# A nanobody against uroporphyrin-III C-methyltransferase

A tryptophan in a surface loop is the landmark of this site on a Bacteroidales uroporphyrin-III C-methyltransferase. The loop lies beside a helix, and the binder, a nanobody, reaches across both.

Target sequence: MKIQIKIKRVYDEPSESDGLRVLVDKFWPRGVKKIDLPYDIWAKGIVPSDVLRQTFHKDIPTRFDEFAKQYAQELRKSEGFHSFIQDLKTRNTDTLTLLYASRFPKTNHALVLQKEIERVLK

Starting nanobody: QVQLVESGGGLVQAGGSLRLACIASGRTFSIPSMAWFRQAPGKEREFVAAIFWANGNTYYGESVKGRFTISRDNAKNTVYLQMNRLKPEDTAVYFCAATNIFSTDVSDEDLYLFWGQGTQVTVSS

All structures and outcomes here come from computation, with nothing measured at the bench. Numbering runs sequentially along each chain and follows no antibody scheme.

That tryptophan is the target's Trp42. The nanobody's CDR3 runs alongside it, with Asn100 hydrogen bonding to its backbone and Ile101 resting against Trp42 and Lys44. Binder Phe102 makes backbone hydrogen bonds with Trp42, Lys44 and Gly45, while its ring sits among the target's Ala43, Gly80, Ser83 and Phe84.

In CDR1, Arg27 forms a salt bridge with target Asp40, which Phe29 and Ser30 also touch. In CDR2, Ala54 meets target Asp87. Every edit below is in the nanobody, and each design is built on and compared with the best so far, the incumbent.

## The cleft between loop and helix

Incorporating p.Ser30Arg and p.Phe102Tyr is predicted to reduce affinity. Tyr102 keeps the backbone hydrogen bonds and adds one to the backbone of target Gly80, but loses contact with Phe84. Arg30 gives up serine's contact with Asp40 and only grazes Thr90 and Arg91, while binder Phe29 loses its backbone hydrogen bond to Arg91. The new bond apparently cannot cover these losses, though either edit could be responsible.

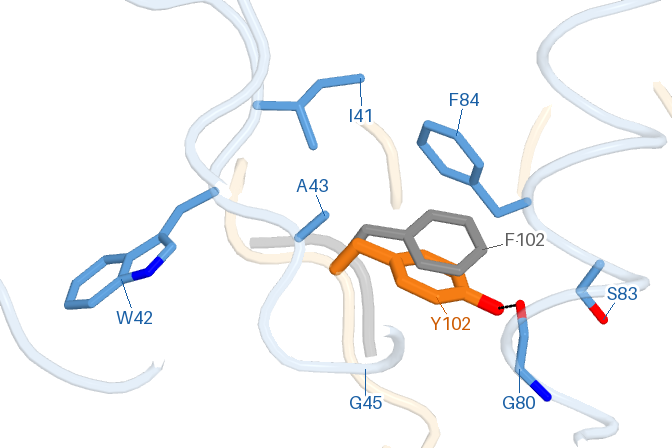
The p.Phe102Tyr edit near target Trp42, Gly80 and Phe84, with the old side chain gray, the new one orange and target residues blue. Dashes in these pictures mark polar contacts in a single prediction; the text counts only contacts that most of the models share.

In the computational screen, p.Ala54Asp with p.Phe102Leu is predicted to weaken binding greatly. The complex cannot be modelled reliably, so there are no new contacts to read. Asp54 would put a negative charge beside target Asp87, and leucine lacks the broad, flat ring that filled the cleft. Both are plausible liabilities.

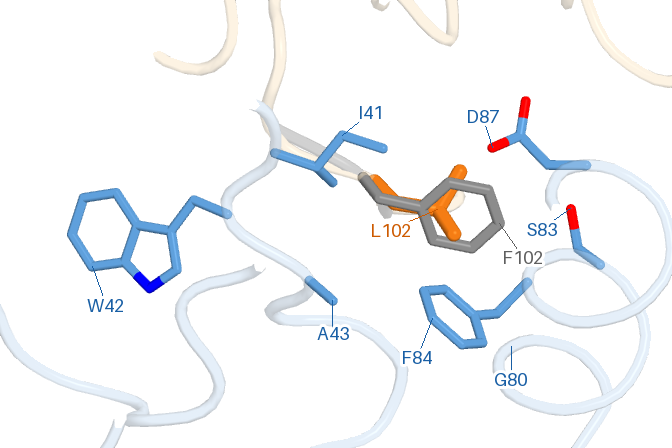
The p.Phe102Leu edit among target Ala43, Ser83 and Phe84.

If p.Pro32Lys goes ahead, the incumbent is expected to remain by far the better binder. Pro32 in CDR1 only brushes target Arg91, yet the variant has no dependable placement. Proline may hold CDR1 in shape, or lysine's positive charge may be unwelcome near the arginine.

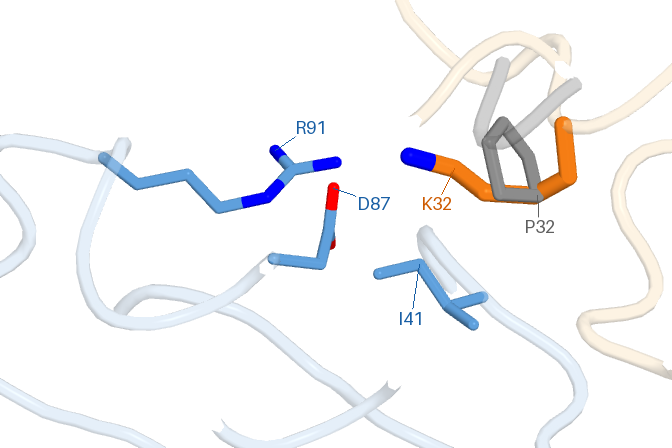
The p.Pro32Lys edit near target Ile41, Asp87 and Arg91.

## CDR3 along the Trp42 backbone

When p.Asn100Thr is introduced, the modelled complex is about as tight as before. Threonine keeps the hydrogen bond to target Trp42, which makes sense for a bond between main-chain atoms. Binder Ala54 also picks up contact with Thr90, to no clear benefit, and the incumbent stays.

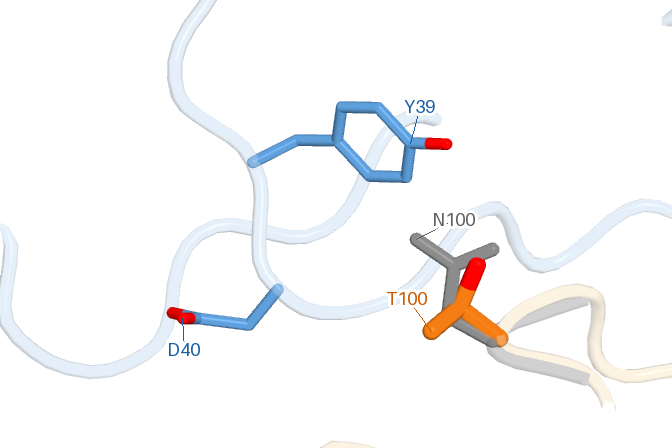
The p.Asn100Thr edit beside target Tyr39 and Asp40.

The variant with p.Ser30Thr and p.Phe102Asn is expected to bind much more weakly than the incumbent. No trustworthy complex emerges. Threonine adds just a methyl group near target Asp40, whereas asparagine puts a small polar amide where a ring lay against Ala43 and Phe84. The second is the likelier culprit, although this design does not separate them.

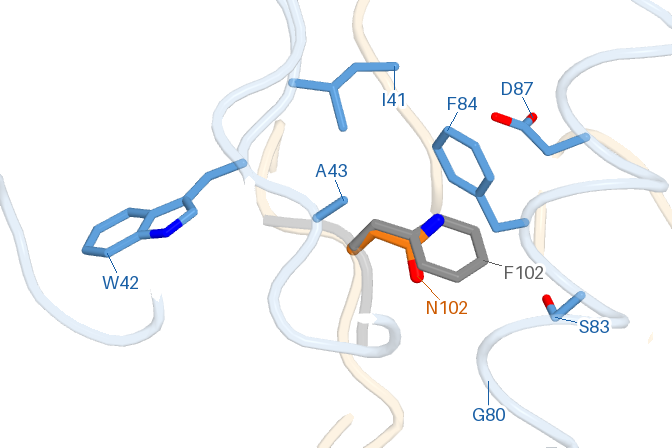
The p.Phe102Asn edit with target Trp42, Ala43 and Phe84.

Incorporating p.Phe102Glu alone is predicted to reduce affinity sharply. Again the nanobody finds no convincing position, and this time a single edit accounts for it. Glutamate has the same backbone groups to offer, so the side chain evidently matters. A carboxylate is probably costly to bury against target Ala43 and Phe84, and it cannot replace the ring's packing.

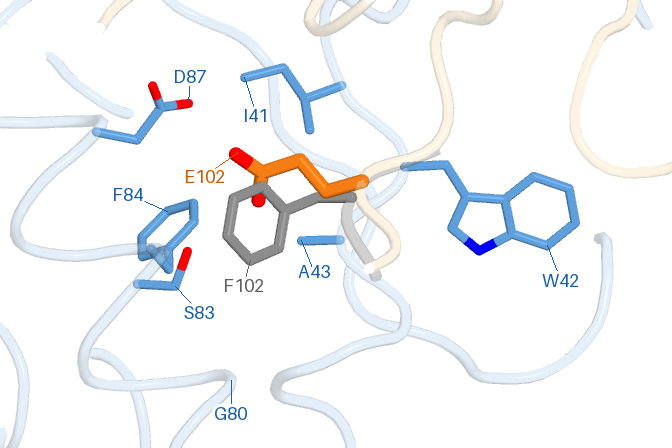
The p.Phe102Glu edit amid target Ala43, Ser83, Phe84 and Asp87.

In the screen, p.Asn100His is predicted to leave binding essentially unchanged. Histidine retains the backbone bond to target Trp42 and both leans on and hydrogen bonds to Tyr39. Elsewhere, binder Ala54 reaches Thr90, and binder Asn55 and Tyr59 gain hydrogen bonds to Gln86 and Glu79, respectively. Extra polar contacts need not pay, perhaps because they replace bonds to water. Asn100 is kept.

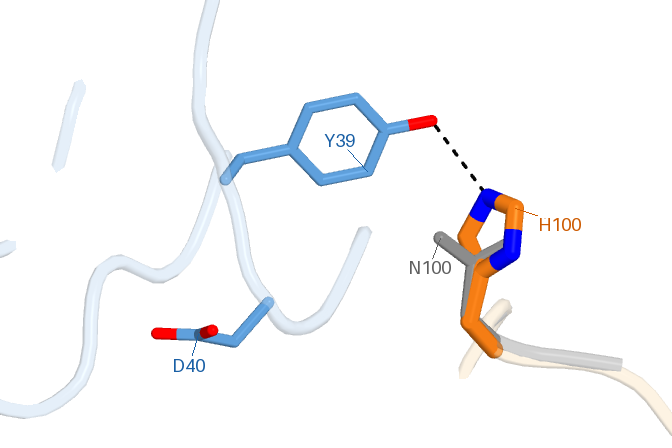
The p.Asn100His edit next to target Tyr39 and Asp40.

If p.Arg27Tyr and p.Phe102Arg go ahead, the incumbent is predicted to be the far stronger binder. The variant cannot be placed with any certainty. Tyrosine cannot form the salt bridge with target Asp40, and arginine brings a charge to the largely nonpolar cleft, so two existing interactions are at risk together.

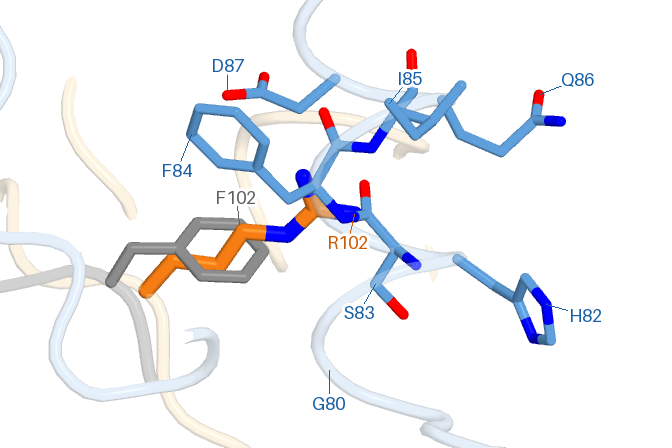
The p.Phe102Arg edit, with the variant laid onto the earlier design's pose, near target Ser83, Phe84 and Asp87.

## The CDR2 and CDR1 flanks

When p.Asn55Thr is introduced, the modelled complex is tighter. Asn55 in CDR2 only skims target Ser83 and Gln86, and Thr55 only skims Gln86, so the contacts do not explain the gain. The branched side chain might steady the loop, but that is a guess. This design becomes the incumbent.

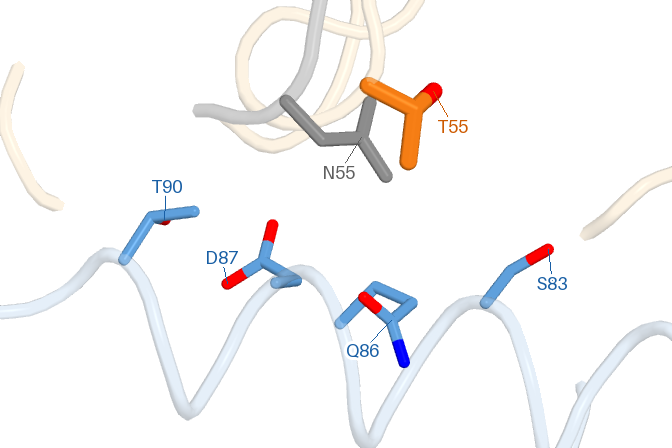
The p.Asn55Thr edit facing target Ser83, Gln86, Asp87 and Thr90.

The variant with p.Arg27Glu and p.Asn100Glu is expected to show weaker binding than the incumbent. Glu27 loses the salt bridge to target Asp40 and finds no lasting partner. Glu100 keeps the Trp42 bond and engages Tyr39, but drops the hydrogen bond that Asn100 makes to the Asp40 backbone in this incumbent. Binder Phe29 gains contact with Leu20. Adding negative charge around an aspartate is a likely cause of the decline, though the edits are not tested separately.

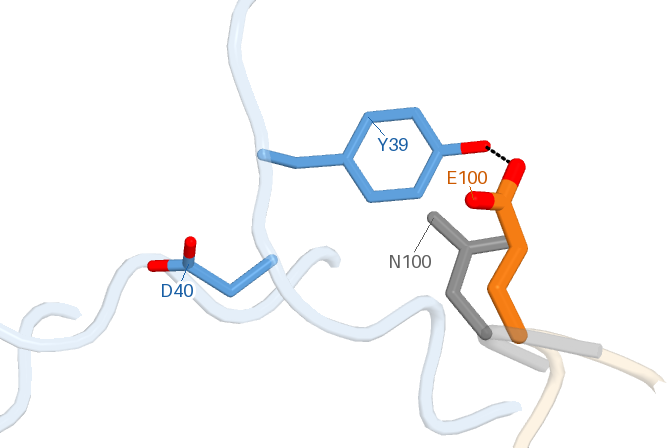
The p.Asn100Glu edit alongside target Tyr39 and Asp40.

Incorporating p.Ser30Thr and p.Phe102Arg is predicted to cut affinity severely. Arg27 is intact this time, and still no credible complex forms. The threonine's effect near target Asp40 remains unknown, but the result fits the pattern that every replacement of Phe102 comes with a predicted loss.

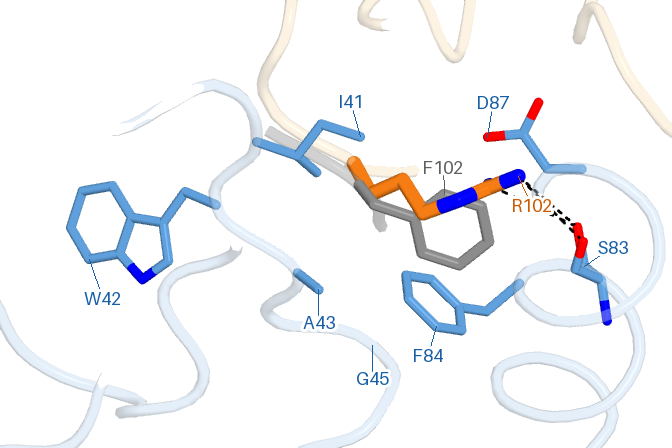
The p.Phe102Arg edit with target Trp42, Ala43, Phe84 and Asp87.

In the screen, p.Phe29Thr with p.Ser30Gly is predicted to weaken binding. Both positions go from solid to fleeting contact with target Asp40, and Gly30 only glances off Ile41 and Arg91. Position 29 loses its backbone hydrogen bond to Arg91, and binder Asn100 loses its bond to the Asp40 backbone. Shrinking both neighbours, one to flexible glycine, may loosen CDR1.

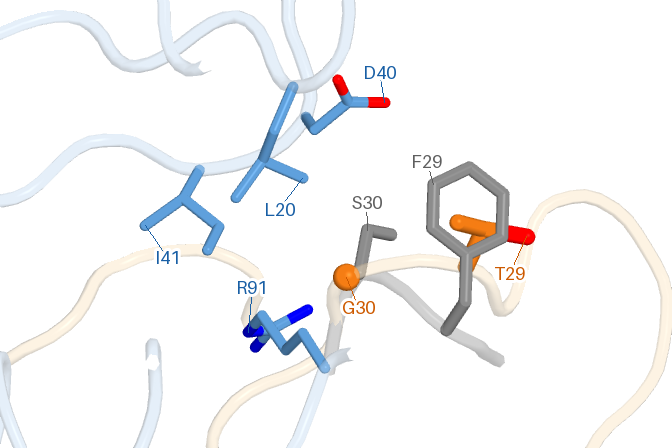
The p.Phe29Thr and p.Ser30Gly edits near target Leu20, Asp40, Ile41 and Arg91.

## The patch from Asp87 to Arg91

If p.Phe29Ser and p.Ala54Phe go ahead, the incumbent is predicted to be outperformed. Ala54 touches target Asp87 and Thr90, and the larger Phe54 extends that contact to Arg91, whose flat, charged end suits an aromatic ring. Ser29 loses Asp40 and hardly reaches Arg91, but binder Ser30 takes over the backbone hydrogen bond to Arg91. Binder Phe102 trades contact with Gly80 for Asp87.

The new ring is an appealing explanation, but neither edit is isolated. Position 29 can evidently be small in this setting, and both edits carry forward.

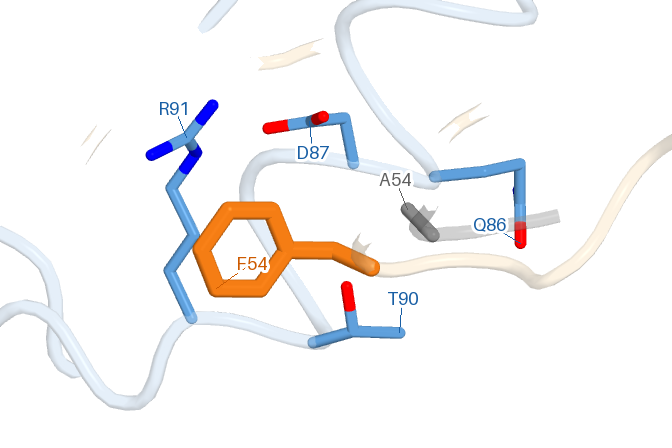
The p.Ala54Phe edit against target Gln86, Asp87, Thr90 and Arg91.

When p.Phe54Ser and p.Thr104Arg are introduced, the modelled complex is much weaker. Ser54 hydrogen bonds to target Asp87 and still touches Thr90, but no longer reaches Arg91. In CDR3, Thr104 lies against Glu79, whereas Arg104 settles on Gly80 and forms no salt bridge with the glutamate. The backbone bond to Arg91 shifts from binder Ser30 to Ser29, and Phe102 loses Asp87. The result is consistent with a valuable ring at 54, although the arginine may share the blame.

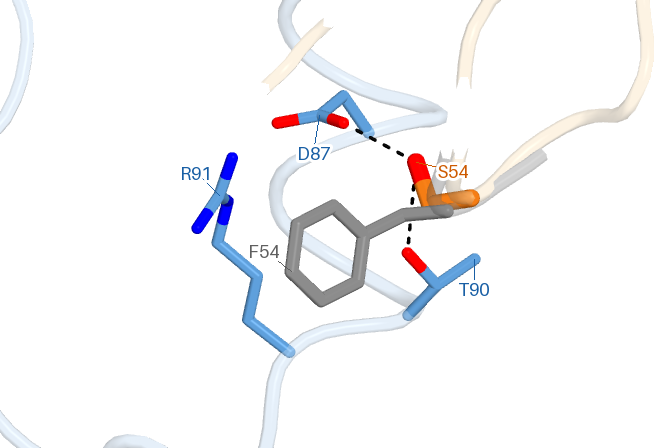
The p.Phe54Ser edit by target Asp87, Thr90 and Arg91.

The p.Trp53Leu variant is expected to show stronger binding than the incumbent. Neither tryptophan nor leucine at this CDR2 position keeps up any contact with the target, so the interface offers no direct explanation. A smaller neighbour may let Phe54 and Thr55 settle more comfortably. The edit is kept.

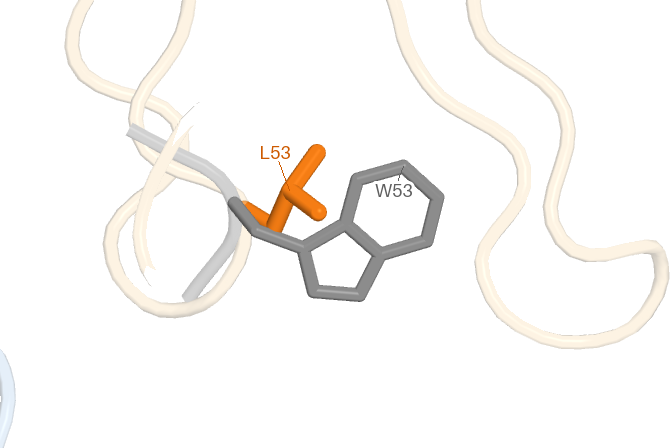
The p.Trp53Leu edit, with no target residue close enough to be drawn.

## The whole interface

The best design overall carries p.Phe29Ser, p.Trp53Leu, p.Ala54Phe and p.Asn55Thr. It is predicted to bind far better than the starting nanobody, and its interface is modelled with confidence.

Final nanobody: QVQLVESGGGLVQAGGSLRLACIASGRTSSIPSMAWFRQAPGKEREFVAAIFLFTGNTYYGESVKGRFTISRDNAKNTVYLQMNRLKPEDTAVYFCAATNIFSTDVSDEDLYLFWGQGTQVTVSS

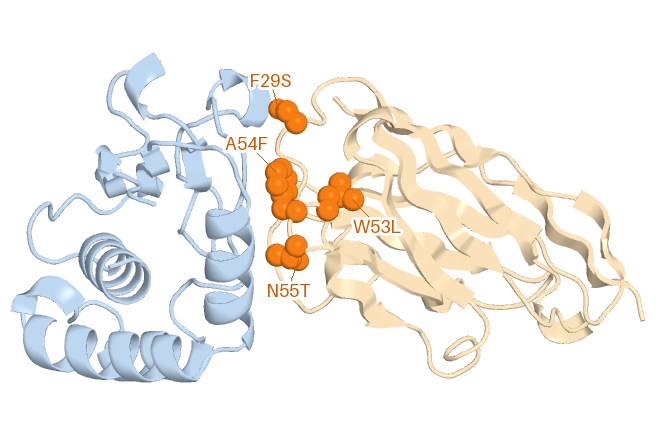
The final complex, with the target pale blue, the nanobody pale orange and side chains that differ from the start shown as orange spheres.

The predictions favor a CDR3 that pairs its backbone with the target's Trp42 loop, rests Ile101 on Trp42 and Lys44, and seats phenylalanine at 102 against Ala43, Ser83 and Phe84. Position 100 is more forgiving, accepting asparagine, threonine or histidine.

In CDR2, they favor an aromatic ring at 54 across target Asp87, Thr90 and Arg91, so far seen only together with Ser29. Leucine is preferred at 53, as is threonine at 55, which ends up against Gln86 and Asp87.

In CDR1, they favor keeping Pro32, along with Ser30 to contact target Asp40 and Arg91. Arg27 also stays, although in the final model it hydrogen bonds to the Tyr39 backbone in place of its original salt bridge.

The clearest things to avoid are glutamate at 102 and lysine at 32. On the weaker evidence of paired edits, the predictions also discourage other replacements of Phe102, added acids near target Asp40 or Asp87, and serine at 54 combined with arginine at 104.